Researcher: The target is a Clostridium protein, the transcription regulator PadR N-terminal domain-containing protein.

Target sequence: MDKELLKGFIDILILSIIKGNDYIYGYNIMKLVNIAAKDNFELQTGTLYIALKRLEKQNFITSKVIEGDNGIKRRHYLITKEGEVQLNKLNGDFNKITELILKFRGGS

Starting minibinder sequence: DSKAEQLLEQRLWEALEAIDEANGNKDQAIAVARVLFKNGGELVSLFKAEDKKGYIALMRSLFKKNGLSEKNFRIMISVVYQ

The two are predicted to dock like this:
């Protein structure tokens, strides 16, 4: 998969996973993406980390550190109301461009 | 992915979060994440080969080259080789 194309969709992927998995541990987001992507794409640790911090700065997600009895701290992510609005917008834009591509792909 | 690659991925994630917590802001952890993105292949190869000295030397060099602190380097290595 072209990396520049994926860059345009990474927010949809991340926000969708977080919405569907309340309080998800950040590493588990990477696992879910990589399992679903199989051979088409591999999400690197650094790439995901940077994207999560950007989305948090934009207030589309929030996070909470959860400390276990053994002292291990893990950051879990939740989608915000603003993030849900953004995801709906991105899904709408994706559907519109998909419809346009399909309409003209056969007529070209 | 091999078992060693999956373990390293998890530990790198843990290291990034530990660096973020230790610094009280995201700037250092983001800078480290960029280093991991740019240099991941060689670092993974060294870890899979169990070349601990080589891994530490390369990571130390990358931290110095990118202006990253010795404190954060020590966090990175302690988490990777916990």
């Amino acid at each position: 998969m072209d990396k520049e194309l994926l860059k345009g969709f990474i927010d949809i992927l991340i926000l969708s996973i977080i919405k569907g998995n309340d309080y998800i541990y950040g590493y588990n987001i990477m696992k879910l993406v990589n399992i679903a992507a199989k051979d088409n794409f591999e999400l690197q640790t650094g790439t995901l980390y940077i994207a999560l911090k950007r989305l948090e700065k934009q207030n589309f997600i929030t996070s909470k550190v959860i400390e276990g009895d053994n002292g291990i701290k893990r950051r879990h992510y939740l989608i915000t109301k603003e993030g849900e609005v953004q995801l709906n917008k991105l899904n709408g834009d994706f559907n519109k461009i998909t419809e346009l591509i399909l309409k003209f792909r056969g007529g070209s | 992915d091999s078992k060693a690659e999956q373990l390293l991925e998890q530990r790198l994630w843990e290291a990034l979060e530990a660096i973020d917590e230790a610094n009280g802001n995201k700037d250092q952890a983001i800078a480290v994440a960029r280093v991991l993105f740019k240099n991941g292949g060689e670092l993974v190869s060294l870890f899979k080969a169990e070349d601990k000295k080589g891994y530490i030397a390369l990571m130390r060099s990358l931290f110095k080259k990118n202006g990253l602190s010795e404190k954060n380097f020590r966090i990175m290595i302690s988490v990777v080789y916990q």

Modeller: All structures and binding changes here are computed, not measured, with outcomes reflecting how a prediction model rates each variant's interface.

Researcher: What does A33S, in the binder's second helix, do?

Modeller: It ranks about level with the starting design, which remains the baseline. Serine rests against the target's G46, Y49 and I50 just as alanine does, and its added hydroxyl brings no evident benefit.

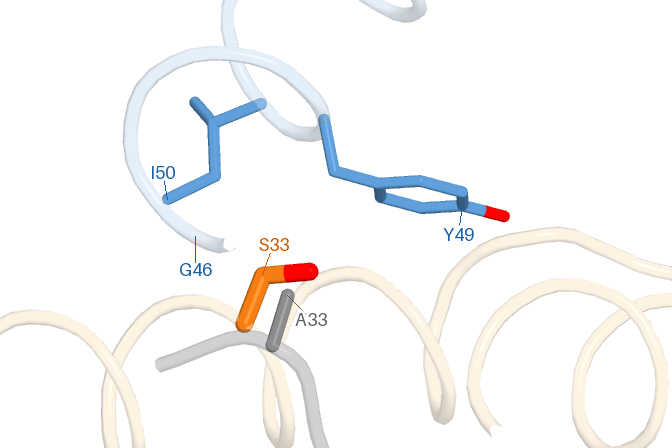
Binder edit A33S beside target G46, Y49 and I50, with the old side chain gray, the new one orange and target residues blue. These views use one predicted model apiece and draw its polar contacts as dashes; the description keeps to bonds found in a majority of the models.

Researcher: And W13I, in the first helix?

Modeller: That variant is predicted to bind more weakly. The binder's tryptophan lies against a broad target patch made of Y25, G26, Y27, T45, L48, Y49 and L52. Isoleucine is also hydrophobic but probably too small to cover it. The variant cannot be placed reliably, so its contacts are unknown.

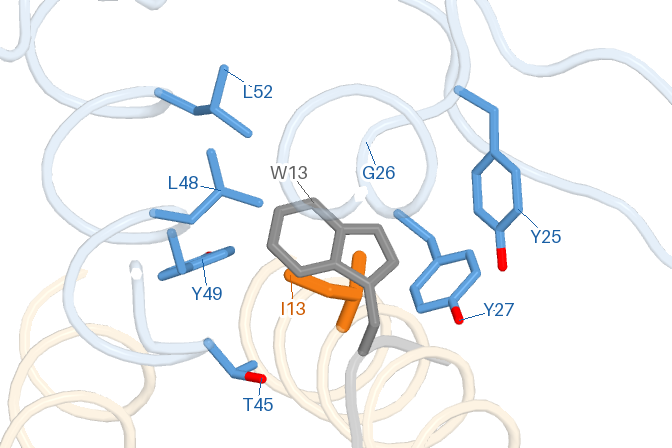
W13I with target Y25, G26, Y27, T45, L48, Y49 and L52.

Researcher: How does D1N fare, at the binder's N-terminus?

Modeller: Predicted affinity is essentially unchanged. The aspartate sits in a loop near the target's E42, which is also negative, while neutral asparagine only grazes it. Any repulsion there seems to cost little.

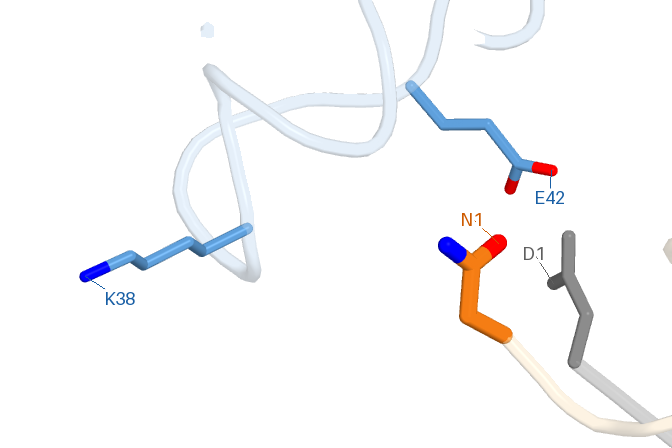
D1N with target K38 and E42.

Researcher: What about shortening a first-helix glutamate with E9D?

Modeller: The ranking hardly moves. Either acid touches the target's M30 and keeps a negative charge near its E42. The binder's F37 loses contact with target T47, with no clear penalty.

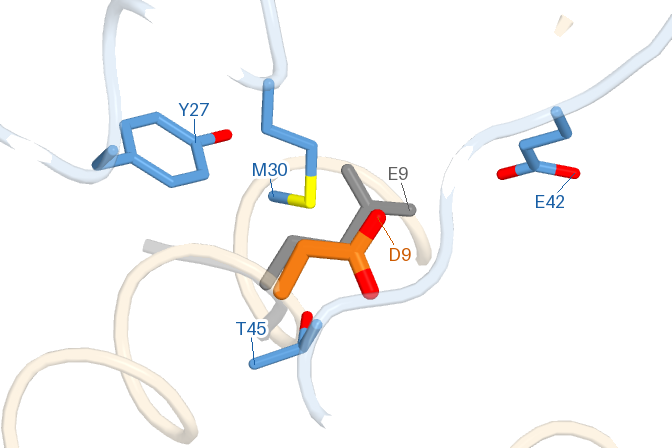
E9D with target Y27, M30, E42 and T45.

Researcher: What happens with W13N?

Modeller: Predicted affinity decreases sharply, and no dependable bound arrangement emerges. A small polar amide is presumably a poor substitute for the wide ring that meets the target's tyrosines and leucines.

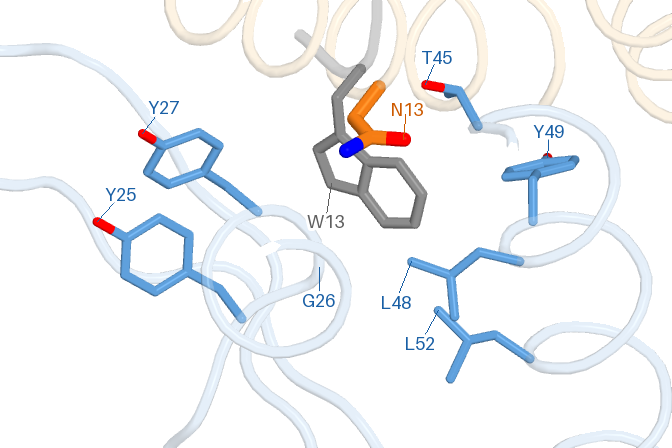
W13N at the target patch that includes Y25, Y27, L48 and Y49.

Researcher: E17R reverses a charge on the first helix. How does it rank?

Modeller: Far lower. The binder's E17 hydrogen-bonds to the backbone of target R75. Arginine cannot accept a hydrogen bond as a carboxylate does, and it would bring positive charge toward the target's K73, R74 and R75. That explanation is an inference, since the variant's placement is uncertain.

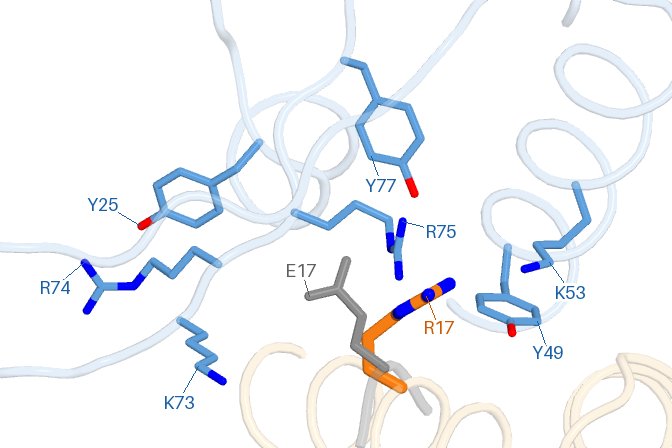
E17R with nearby target residues, including K73, R74 and R75.

Researcher: And a larger side chain on the second helix, A29F?

Modeller: It is computed to be roughly neutral. Alanine touches target Y49, and phenylalanine reaches I50 as well. Binder E9 gains a hydrogen bond and packing with target Y27, and binder E17 meets Y49. However, binder L16 and A33 lose Y49, and binder K26 stops resting against target K53. The gains and losses may cancel.

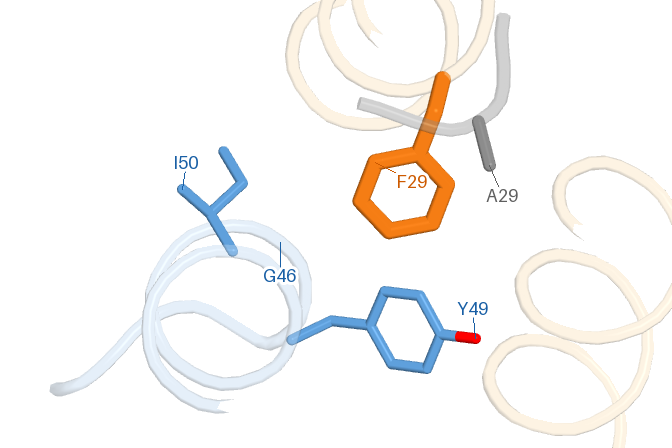
A29F with target G46, Y49 and I50.

Researcher: What comes of Q6N, early in the first helix?

Modeller: It ranks alongside the baseline. The binder's Q6 has a backbone-involving hydrogen bond with target Y27, whereas asparagine only brushes that residue. The bond appears dispensable.

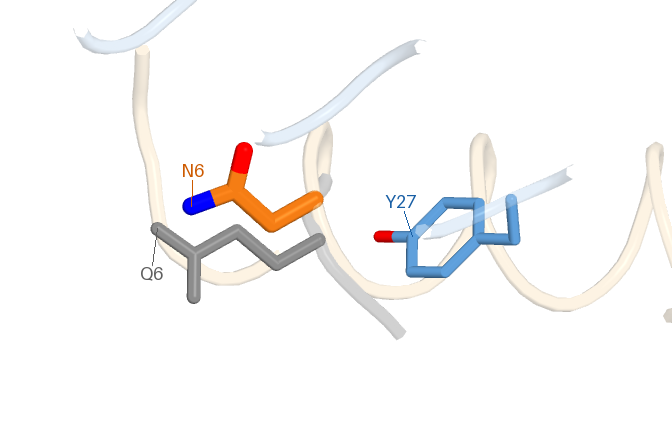
Q6N beside target Y27.

Researcher: How about R34L, on the second helix?

Modeller: Predicted binding stays about the same. Leucine settles against the target's I50, which arginine scarcely reaches, and binder E9 gains a backbone hydrogen bond with target T45. These additions are not enough to change the baseline.

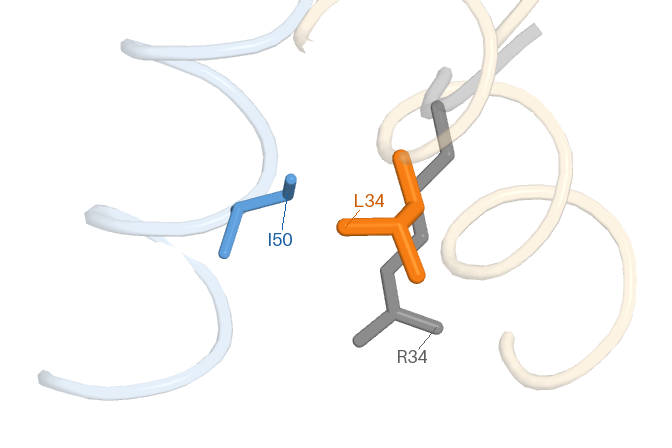
R34L beside target I50.

Researcher: Where does W13V rank?

Modeller: Much lower, with no trustworthy placement on the target. Valine probably leaves most of the tryptophan's patch uncovered, and its branching near the backbone is generally less suited to a helix.

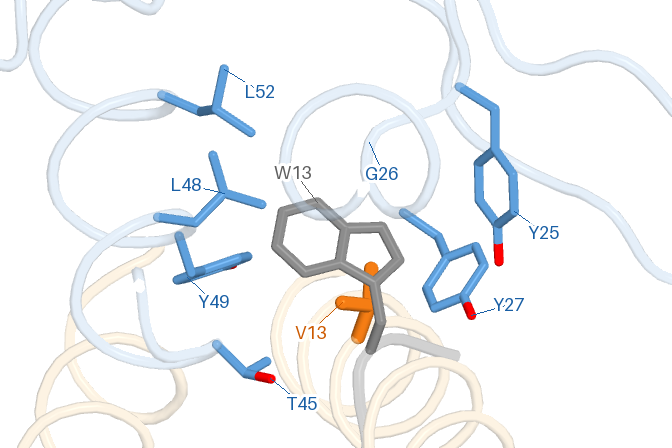
W13V among target residues including Y27, T45, Y49 and L52.

Researcher: Does N23D, late in the first helix, make a difference?

Modeller: There is no appreciable change in predicted affinity. Neither side chain keeps a steady contact with the target. Binder K26 loses its packing against target K53, apparently at little cost.

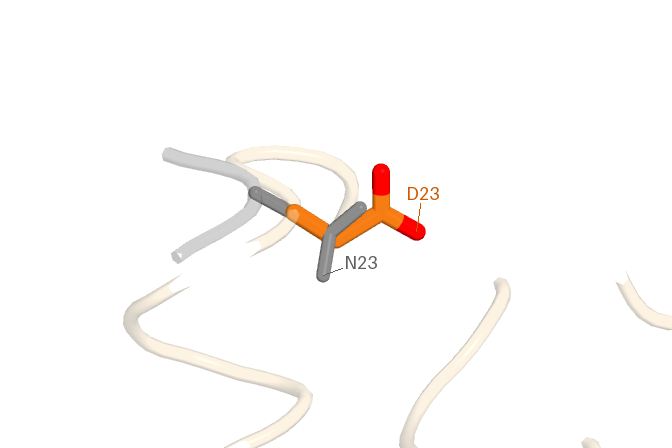
N23D, with no target residue near enough to be drawn.

Researcher: What does W13Q give?

Modeller: The variant is predicted to bind far more weakly, and its bound position is unresolved. Glutamine is longer than asparagine, but it too lacks the broad nonpolar face that this part of the target seems to need.

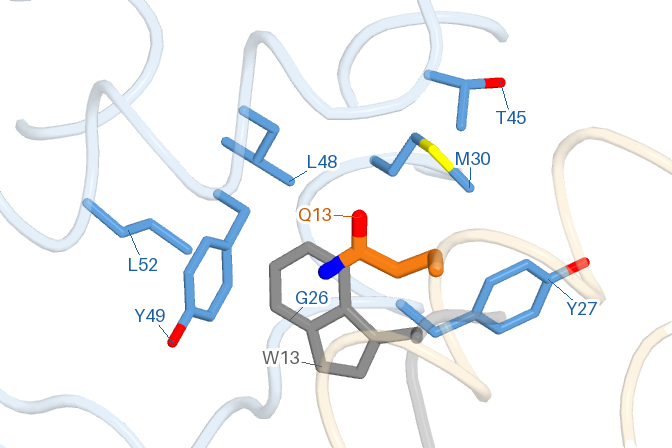
W13Q with target G26, Y27, M30, T45, L48, Y49 and L52.

Researcher: And the neighboring edit on the first helix, L12N?

Modeller: It ranks higher, and L12N is carried forward in the new baseline. Leucine only skims the target's T45, while asparagine sits against it. A polar amide may be a better neighbor for threonine, though no hydrogen bond between them is predicted.

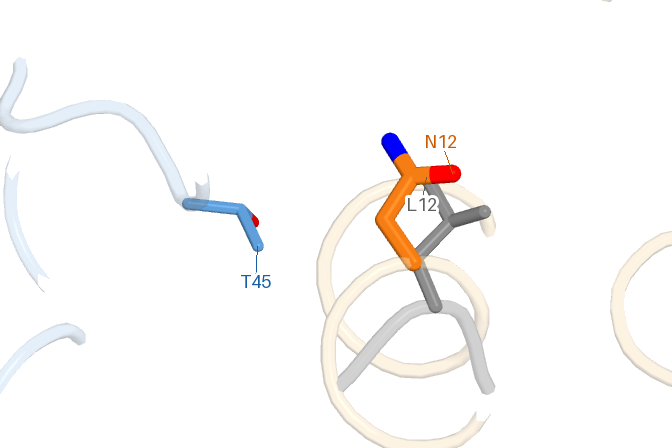
L12N beside target T45.

Researcher: On that baseline, how does W13L do?

Modeller: Predicted affinity decreases. Leucine keeps the target's G26, Y27 and T45 but gives up Y25, L48, Y49 and L52, and binder A33 also loses Y49. A new salt bridge from binder E14 to target R74 does not make up the difference. This supports the idea that coverage of the patch matters.

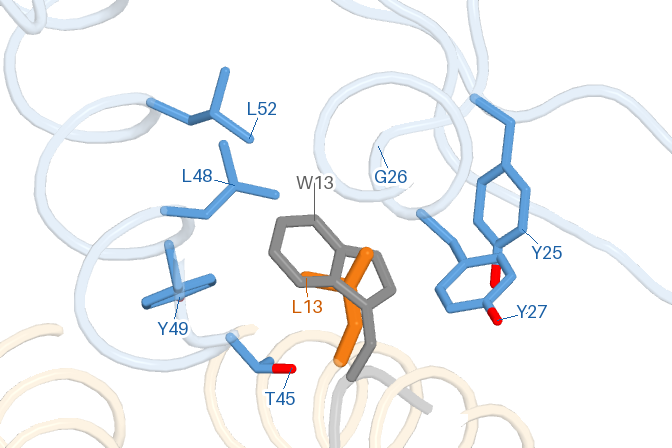
W13L with target Y25, G26, Y27, T45, L48, Y49 and L52.

Researcher: What about L16N, a turn farther along the helix?

Modeller: That edit is computed to be unfavorable. Asparagine still touches target Y49, but leucine probably offers the aromatic ring a better nonpolar surface. Binder E9 also loses a hydrogen bond to target T45, although binder K26 is no longer close to the like charge of target K53. The substitution that helps at binder position 12 thus hurts at 16.

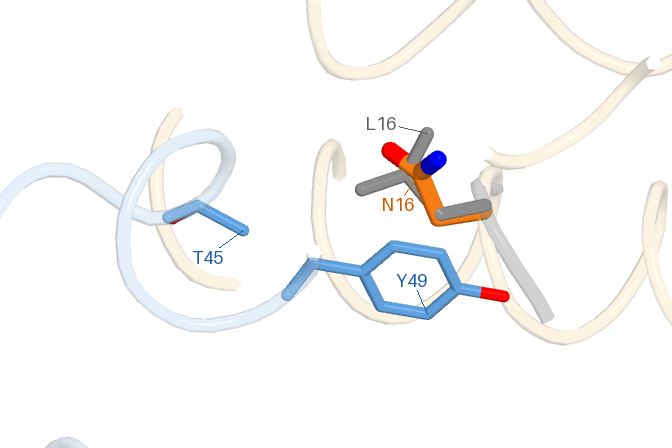
L16N with target T45 and Y49.

Researcher: D20E lengthens an acid on the first helix. What is the result?

Modeller: The variant is predicted to bind much more tightly and becomes the baseline. Aspartate already hydrogen-bonds to target Y49 and forms a salt bridge with K53. Glutamate keeps both and adds a salt bridge to target R75, so the extra methylene seems to put both basic residues within reach. A close approach between the positive charges of binder K26 and target K53 also disappears.

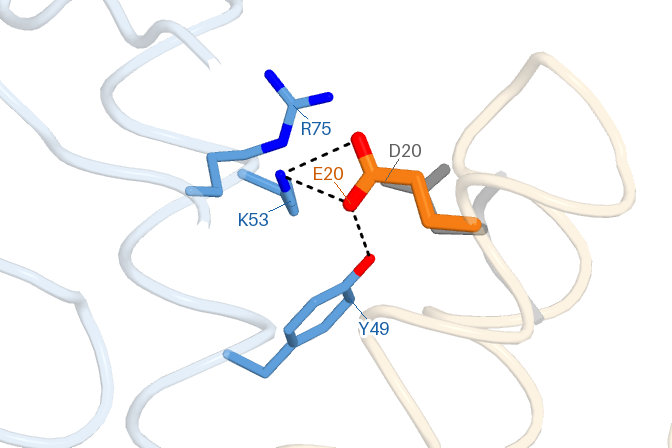
D20E with target Y49, K53 and R75.

Researcher: How does F37D, on the second helix, compare?

Modeller: Predicted affinity increases, so it joins L12N and D20E in the baseline. Before this edit, phenylalanine makes only glancing contact with target T47. Aspartate nestles against the target's Q44 and G46 and hydrogen-bonds to the backbone of G46 and T47, as well as to the T47 side chain. This is near the start of a target helix, where free backbone NH groups plausibly suit a carboxylate.

Other shifts may contribute. Binder E9 trades its hydrogen bonds with target T45 for one with Y27 and packing against Y27 and M30, and binder E5 no longer sits near the like charge of target E42.

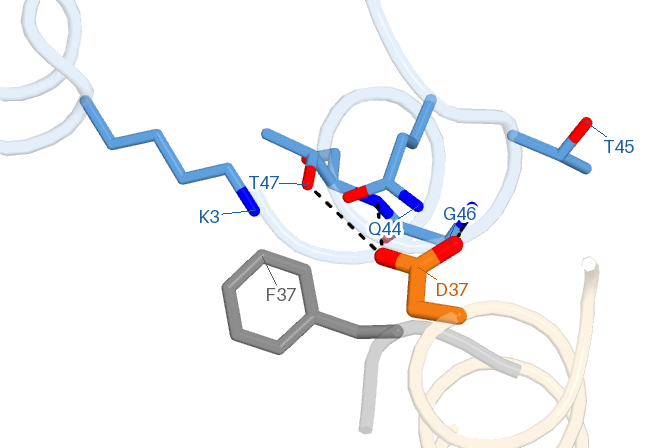
F37D with target K3, Q44, T45, G46 and T47.

Researcher: What happens when W13F swaps one aromatic residue for another?

Modeller: It ranks lower, so tryptophan stays. Phenylalanine touches the same target residues, which leaves the drop unexplained by its contacts alone, though the smaller ring may fill the site less fully. Binder E9 also moves from target Y27 and M30 back to T45, and binder E5 again approaches target E42.

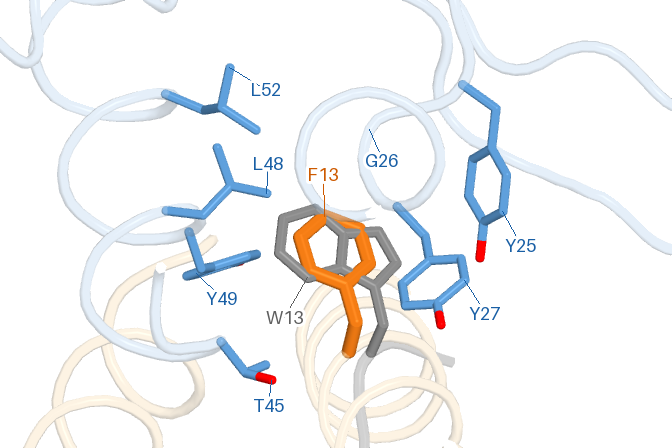
W13F with target Y25, G26, Y27, T45, L48, Y49 and L52.

Researcher: And Q10R, on the first helix?

Modeller: Predicted affinity holds about steady, and the edit is not kept. Both glutamine and arginine lean on the target's Y27, and the added charge gains no new partner.

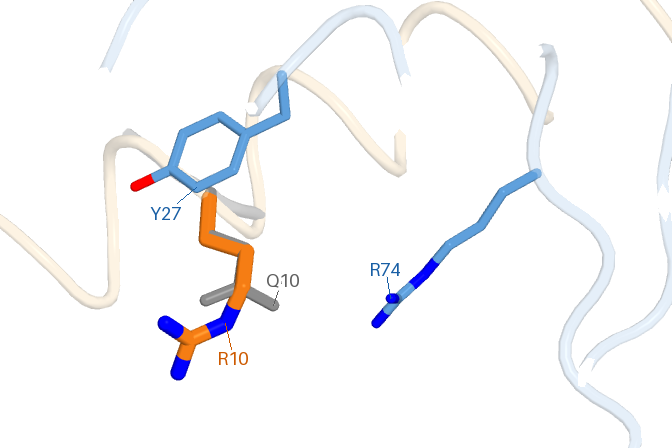
Q10R with target Y27 and R74.

Researcher: Which design ranks highest overall?

Modeller: The one carrying L12N, D20E and F37D. It ranks far above the start, and its interface is predicted with confidence.

Its sequence is: DSKAEQLLEQRNWEALEAIEEANGNKDQAIAVARVLDKNGGELVSLFKAEDKKGYIALMRSLFKKNGLSEKNFRIMISVVYQ

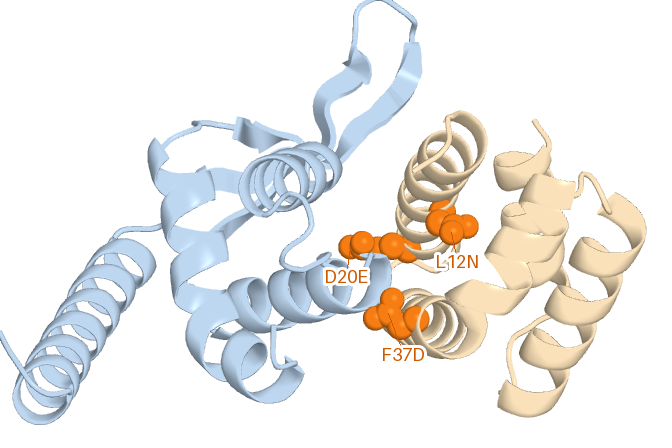
The whole final complex, with the target pale blue, the binder pale orange and the side chains that differ from the start as orange spheres.

Researcher: What does this target want from a binder?

Modeller: The predictions favor tryptophan at binder position 13, spanning the target patch that includes Y25, Y27, L48, Y49 and L52. Every replacement tried ranks lower, whether aliphatic, polar or aromatic. Nearby, they prefer leucine over asparagine at binder position 16, against target Y49, but asparagine over leucine at 12, against target T45.

Around that center, they favor well-placed acids on the binder: glutamate at 17 for the backbone of target R75, glutamate at 20 to reach target Y49, K53 and R75 together, and aspartate at 37 for the backbone of target G46 and T47. The edits tried at binder positions 1, 6, 9, 10, 23, 29, 33 and 34 make little difference, even where they add contacts. For predicted affinity, the things to avoid are a smaller side chain at 13, a small polar one at 16, a positive charge at 17, a shorter acid at 20, and a ring at 37 that cannot make the carboxylate's hydrogen bonds.